User: The target is bis(5'-nucleosyl)-tetraphosphatase (symmetrical) from an Acholeplasmataceae bacterium.

Target sequence: MDYKVLMLKKLRSYPKRINHTLNVLERALELGKLYNASLEVLEVASLLHDITKYHTKEEHLNLVKDESILKCYDESLHHSISAYYYAKEIGIKDAKILEAIRYHIWGKVEMNLETMILVVSDYTEKDRKFKEAKTAYKIAKEDIVKGYLYIMEKTMEYLIKNNINPHKEQIKVYNYYKEKCKGEIDARKNS

Starting antibody Fv, numbered sequentially along each chain: VH: EVQLVESGGDLVKPGGSLKLSCAASRFTFSSYAMSWVRQTPDKRLEWVATILSKGGSIYYPDSVKGRFTISRDNAKNTLYLQMSSLRSEDTAMYYCARREGYIYGYWGQGTSVTVSS VL: DVVMTQTPLSLPVSLGDQASISCRSSQSLEDILGDDILHWYLQKPGQSPKVLMYKADNRASGVSDRFSGSGSGTDFTLKISRVEAEDLGVYFCSQTAYEPRTFGAGTKLELK

Backbone model:
């Protein structure tokens, strides 16, 4: 299946979203080469990550089939969940592709490298207008985990500034990688 | 249901002062950011002030900065707006609003302020 | 400040019509989370404003599915599939991506 053609057809009414998707793909392939990740996984996951972005609440529910799953998340996160089910319905079975699509907003504990690259690429694609995107990209080229942590810190600060509590899962994933990075620094000091 | 009741609106002369109150009930007031939003006579809406639930962060547009002070008393479930150096362009219906993240999720009925010489 | 431009300012309709209201911002409303931070409020006659839509296309609790929002970046649309009497009033778009938070001038939805 040609997933680029599929994305162009599904998002045909949203040219800015098409441009974003192609820019995410470009960034994901760049970082994928740098970190020796699967380019095939990144290509498909990038093309499909926002495929259901403009679905109505009913269209999300028709894909997910379980309202209790959607009720656990803010509506702005529903497209990552419904895109996962959409990818399964069109026949994608690769666990790395499915994980990257499902968790592209903030990742998960023990995420695949490709998932982390997609999270970073979504935030840092070349047409992002906010300065934190440029800073995150610079950091991520040197250390993907530090780039990811920077992104999570900045997005959680933004949410708190707007009197919105970050989701408990986002906090959990951030703390996991923050402690892992701290432990590696401490191990180097002791050796 | 969330209840917000504004009071203290009055007719005042330019250069005068006025303190508005908003009594909040039927929710945990101390957990929410609160805002004042005004509607001018031409029906335009303008954000006036925001205070976060912890009370430490306060925001104003340049149009009122230095003249208006937002405050809250979480023990009394009350939001305040102290207005000074009032101008004719401050004439408006003043609404108290409970923030729901990005939005003004609940609004009171408003209290009318008229600044006229 | 971000200028929010609504068109039309007055929209005469018959009950049952489809209605469409446009909101354009002077700069992109995409935030650092990638969301379009554009909201819609309805003020019925004699009432305070009430939230109708948030983040462009999300309906507030209790809002009829006759309302839908679309758009991204700088151009946004609110649609009503079948206008009912309870929908009459003034519709405001609002942005909260930038300080100061700003509103459009409003669109009055009224009977012909």

All structures and binding outcomes here are computational predictions, and none comes from an assay.

What does light-chain A97→L do in the first trial?

Reply: It is expected to leave affinity about the same. In CDR-L3, alanine has no steady target contact, and the longer leucine only grazes target Y158. The parent sequence, meaning the best design so far, keeps alanine.

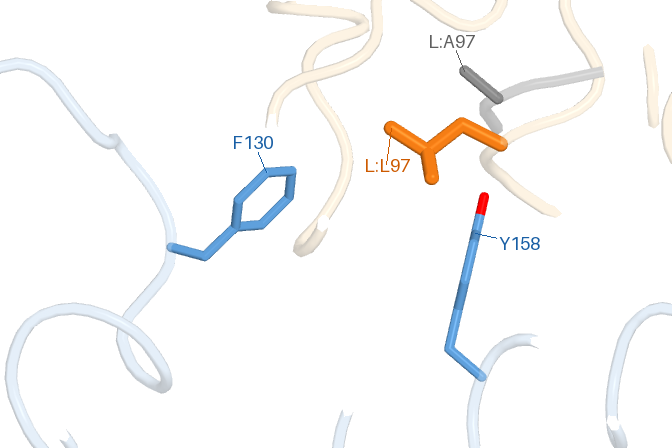
Light-chain A97→L near target F130 and Y158, with the old side chain gray, the new one orange and target residues blue. Each close-up shows one of several predicted models, with close polar atoms joined by dashes; only those that persist from model to model count as bonds in the text.

User: And light-chain D31→N?

Reply: This is expected to enhance affinity, and it enters the parent sequence. Both side chains hydrogen-bond to target Y158 and lie against it, while neighboring light-chain E30 gains packing with target R128. A neutral amide may suit this CDR-L1 site because it keeps the bond without holding a charge against an aromatic ring.

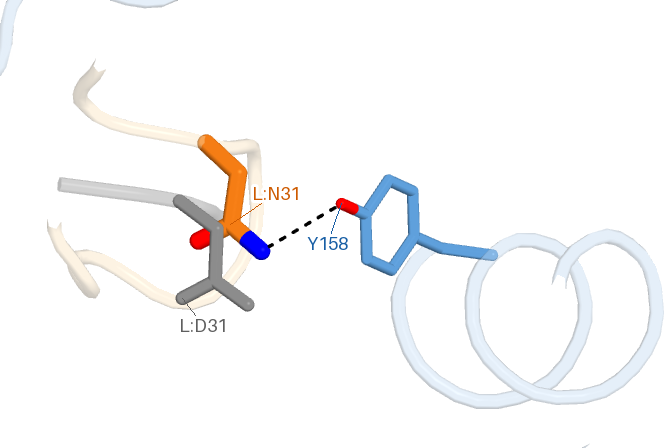
Light-chain D31→N beside target Y158.

User: What about heavy-chain Y32→W?

Reply: The variant is less likely to bind, by the model, so tyrosine stays. Either ring in this CDR-H1 position only brushes target N163. The contacts do not explain the drop, though the larger indole may be awkward to accommodate.

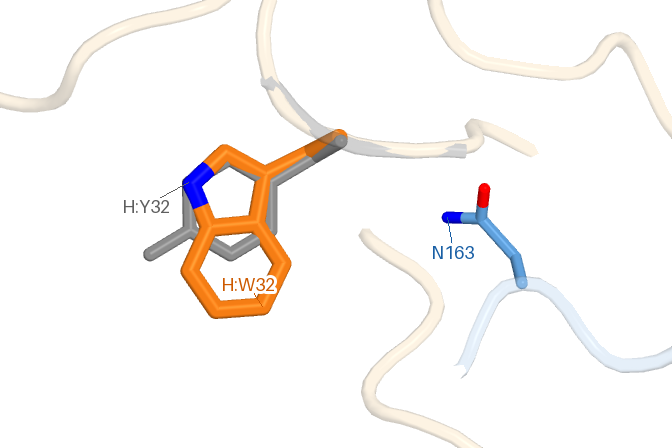
Heavy-chain Y32→W near target N163.

User: How does heavy-chain Y59→L fare?

Reply: It is expected to reduce affinity and is dropped. The CDR-H2 tyrosine lightly touches target K161, whereas leucine makes no lasting contact, and heavy-chain A33 also loses its packing against target N163. The ring's reach may help seat this side of the antibody.

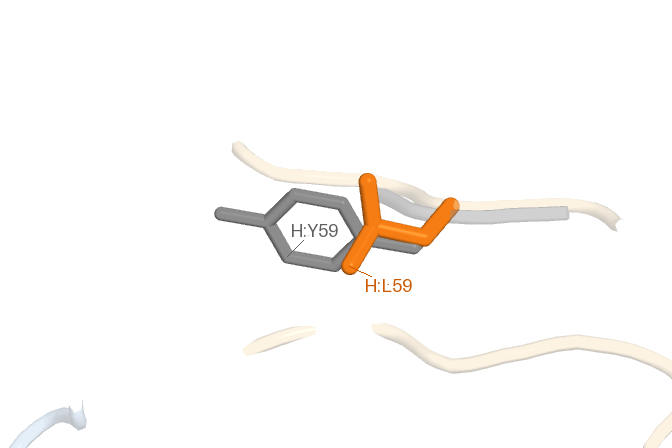
Heavy-chain Y59→L, with the old binder laid onto the new pose and no target residue close enough to draw.

User: What happens with heavy-chain L52→M?

Reply: By the model, binding becomes less likely, and leucine stays. Both residues rest against target N163 from CDR-H2, so the contacts offer no clear cause. Branched leucine may fit more snugly than flexible methionine.

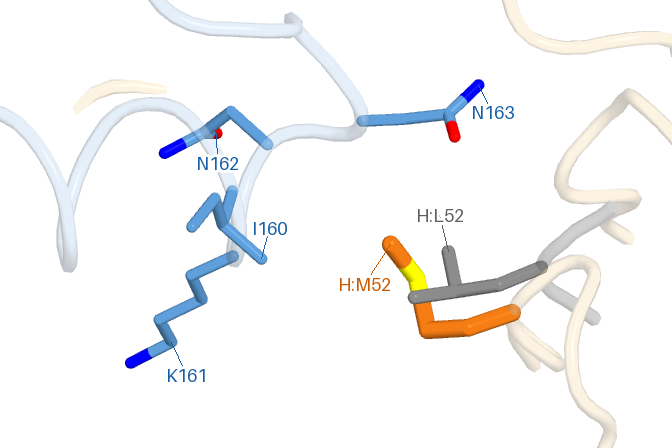
Heavy-chain L52→M with target I160, K161, N162 and N163.

User: And heavy-chain L52→D?

Reply: This too is expected to reduce affinity and is set aside. Aspartate is shorter and charged, and the packing against target N163 fades to a faint touch. Taken with methionine, it suggests that the site favors leucine's shape as well as its nonpolar surface.

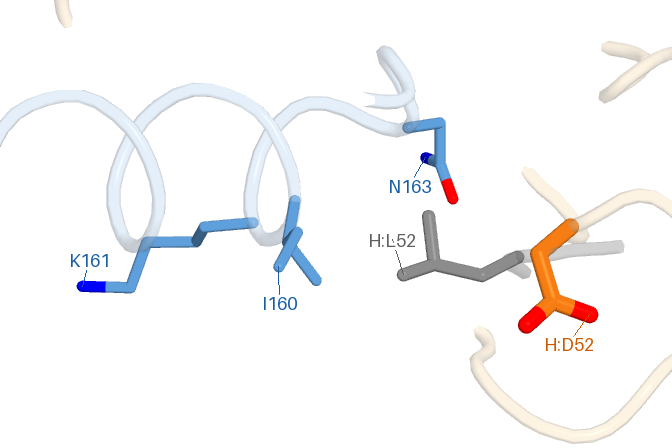
Heavy-chain L52→D with target I160, K161 and N163.

User: What does heavy-chain Y102→F do?

Reply: It makes the antibody more likely to bind, by the model, and is carried forward. Both rings sit against target Y158, N162 and I164 from CDR-H3. The only chemical difference is the hydroxyl, which shows no hydrogen bond to the target, so removing it may spare the cost of burying an unpaired polar group.

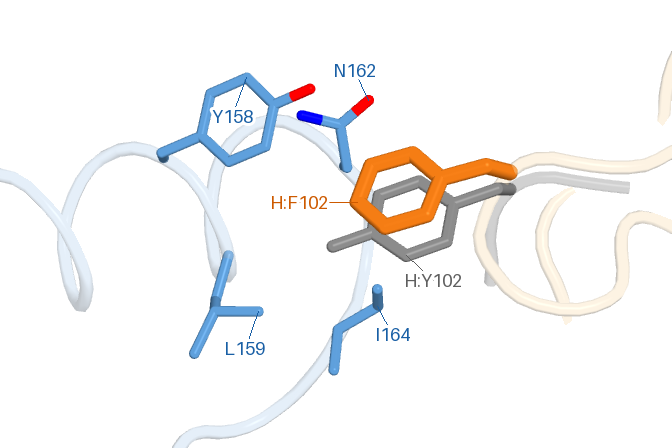
Heavy-chain Y102→F with target Y158, L159, N162 and I164.

User: How about heavy-chain R99→Y / light-chain I37→P / light-chain A97→L?

Reply: Together they are expected to enhance affinity, and all three join the parent sequence. In CDR-H3, heavy-chain R99 only skims target N162, while tyrosine packs against it and forms a hydrogen bond. Light-chain P37 in CDR-L1 now grazes target Y158 and light-chain L97 packs against it, where neither old residue has steady contact.

Elsewhere, heavy-chain Y59 settles against target K161. Light-chain I32 gains packing with target Y123 and T155 but loses its backbone hydrogen bond to Y123, and light-chain D57 leaves target Y54. No single change can take the credit, and the leucine alone makes little difference in the starting design.

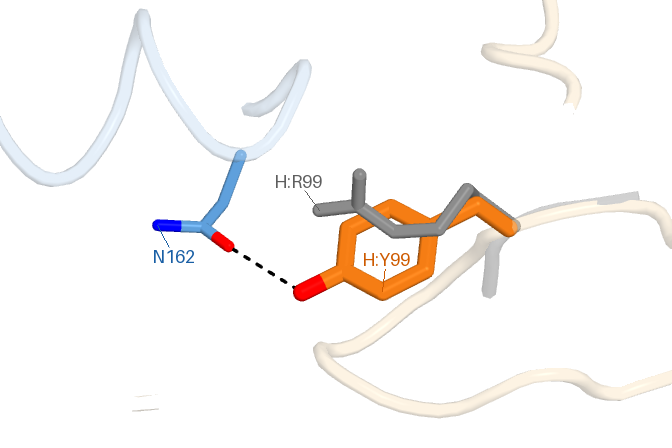
Heavy-chain R99→Y beside target N162, with the old binder laid onto the new pose.

User: What about light-chain P37→F?

Reply: The variant is far less likely to bind, by the model, and proline stays. The light touch on target Y158 disappears and the pose shifts. Heavy-chain S31, A33 and S53 lose contacts with target N163, while light-chain D57 and R59 form hydrogen bonds to target Y54 and Y14, respectively. The bulky ring probably does not fit the parent's binding arrangement.

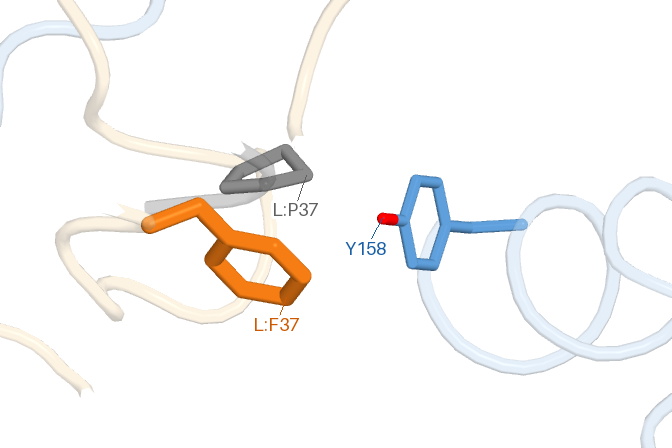
Light-chain P37→F near target Y158.

User: And light-chain N31→W?

Reply: Expect a large reduction in affinity, so the change is dropped. Asparagine hydrogen-bonds to target Y158 and packs against it, but tryptophan yields no reliable pose, leaving its contacts unknown. It may be too large for the site.

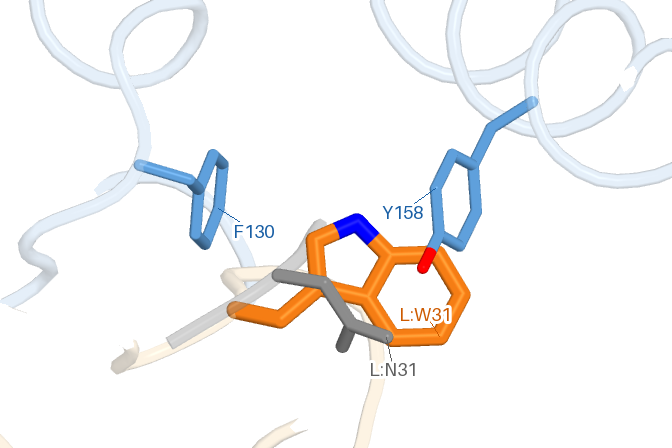
Light-chain N31→W with target F130 and Y158, the variant laid onto the earlier design's pose.

User: What does light-chain N31→F give?

Reply: Binding is again much less likely, by the model, and asparagine stays. Phenylalanine lies against target Y158 and L159 but cannot make the hydrogen bond. The pose moves, and although light-chain I32 picks up target D122, light-chain S28 and E30 lose contacts with the target loop at K129 and F130. All the variants here point to a preference for a small polar side chain.

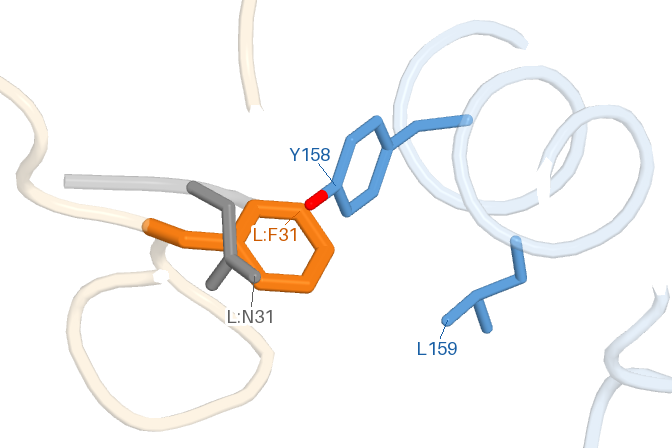
Light-chain N31→F with target Y158 and L159, the old binder laid onto the new pose.

User: How does light-chain L33→I fare?

Reply: It is expected to reduce affinity and is not kept. Both isomers contact target Y158 from CDR-L1, so the cause is not evident. Isoleucine branches closer to the backbone, which could alter the fit or the loop's shape.

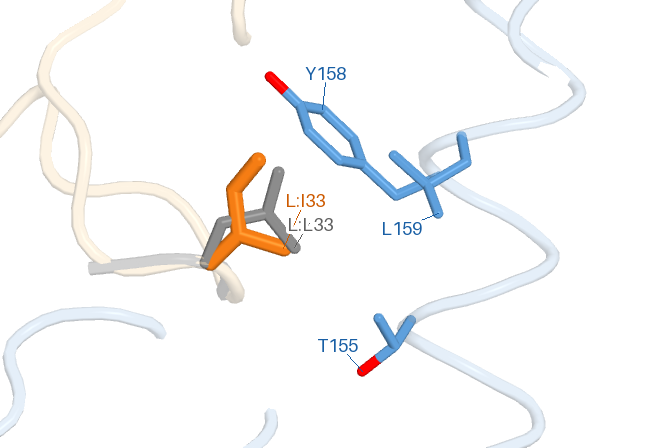
Light-chain L33→I with target T155, Y158 and L159.

User: What about heavy-chain Y32→G?

Reply: The antibody is about as likely to bind as before, by the model, and the parent sequence stands. Glycine, like tyrosine, only brushes target N163. The ring seems to contribute little here, since removing it is tolerated, although enlarging it to tryptophan is not.

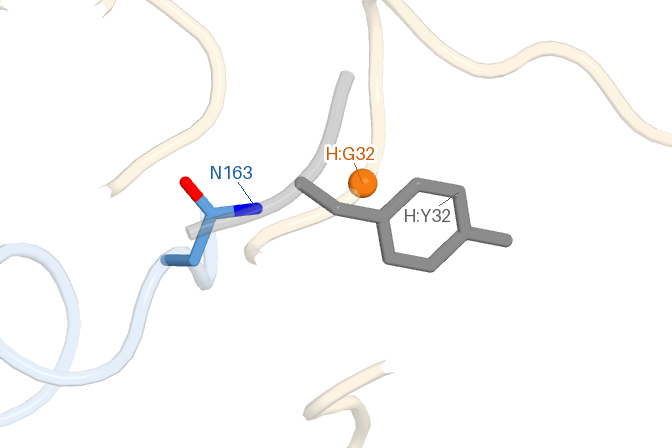
Heavy-chain Y32→G near target N163.

User: And light-chain P37→S?

Reply: Affinity is expected to fall, so proline remains. Serine keeps the slight contact with target Y158, but heavy-chain Y99 loses packing with target N162, and light-chain L97 with target Y158. Since phenylalanine also fares poorly, compact, rigid proline may act mainly by positioning nearby residues.

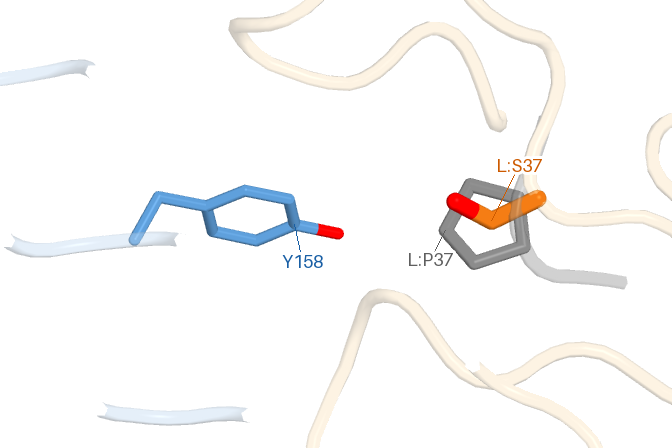
Light-chain P37→S near target Y158.

User: What happens with heavy-chain S53→Y?

Reply: This is expected to reduce affinity sharply and is discarded. The CDR-H2 serine hydrogen-bonds to target N163 through both backbone and side chain. Tyrosine trades those bonds for packing on N163 and a bond to target N165, while heavy-chain Y59 and Y99 lose packing with target K161 and N162, respectively. A small residue probably lets the loop approach closely enough to pair with N163.

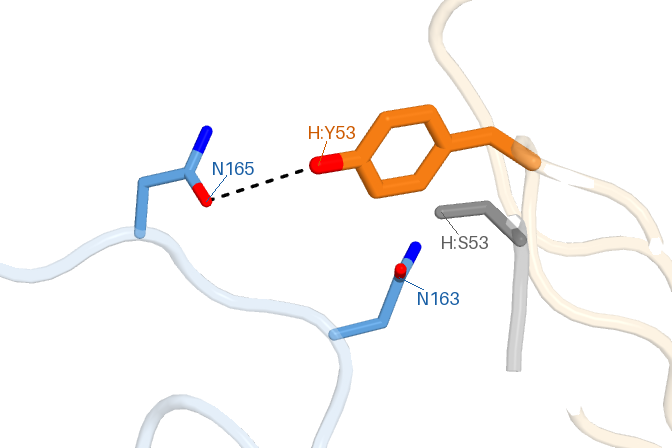
Heavy-chain S53→Y with target N163 and N165.

User: What about light-chain L97→M / E99→Q / R101→E?

Reply: The combination is far less likely to bind, by the model, and none of it is kept. In CDR-L3, L97 packs against target Y158, E99 grazes target K161 and R101 grazes target N162, but no replacement holds a steady contact. Heavy-chain S31, A33 and S53 also lose contacts with target N163, while light-chain D57 engages target Y54. Altered charge or lost packing could be responsible, but the effects cannot be separated.

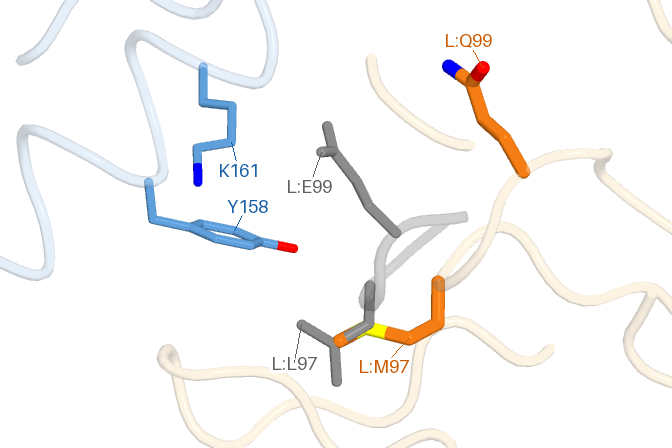
Light-chain L97→M / E99→Q with target Y158 and K161.

User: Which design is best overall?

Reply: It carries heavy-chain R99→Y / Y102→F and light-chain D31→N / I37→P / A97→L. By the model, it is far more likely to bind than the starting antibody, and its interface is predicted with confidence.

Final sequence: VH: EVQLVESGGDLVKPGGSLKLSCAASRFTFSSYAMSWVRQTPDKRLEWVATILSKGGSIYYPDSVKGRFTISRDNAKNTLYLQMSSLRSEDTAMYYCARYEGFIYGYWGQGTSVTVSS VL: DVVMTQTPLSLPVSLGDQASISCRSSQSLENILGDDPLHWYLQKPGQSPKVLMYKADNRASGVSDRFSGSGSGTDFTLKISRVEAEDLGVYFCSQTLYEPRTFGAGTKLELK

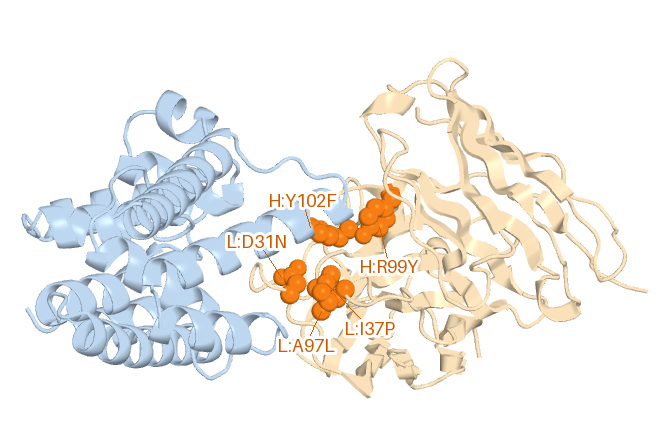
The final complex, with the target pale blue, the binder pale orange and the side chains that differ from the start as orange spheres.

User: What does this target want from a binder?

Reply: The predictions favor close packing around target Y158, supplied by heavy-chain F102 and light-chain I32, L33 and L97, plus a hydrogen bond from a small, neutral light-chain N31. Proline at light-chain 37 appears to support that arrangement.

Along target K161 to N163, they favor leucine at heavy-chain 52, tyrosines at heavy-chain 59 and 99, and a small hydrogen-bonding serine at heavy-chain 53, with heavy-chain S31 and A33 also holding N163. Light-chain E30 provides a salt bridge to target R128, and framework light-chain S72 bonds to target K16, though neither is varied here.

The predictions disfavor bulky rings at light-chain 31 and 37 and heavy-chain 53, tryptophan at heavy-chain 32, and the combined CDR-L3 change that reverses the charge at light-chain 101. Even conservative replacements for heavy-chain L52 and light-chain L33 are expected to reduce affinity, and new contacts elsewhere do not make up for losing the hold on target N163.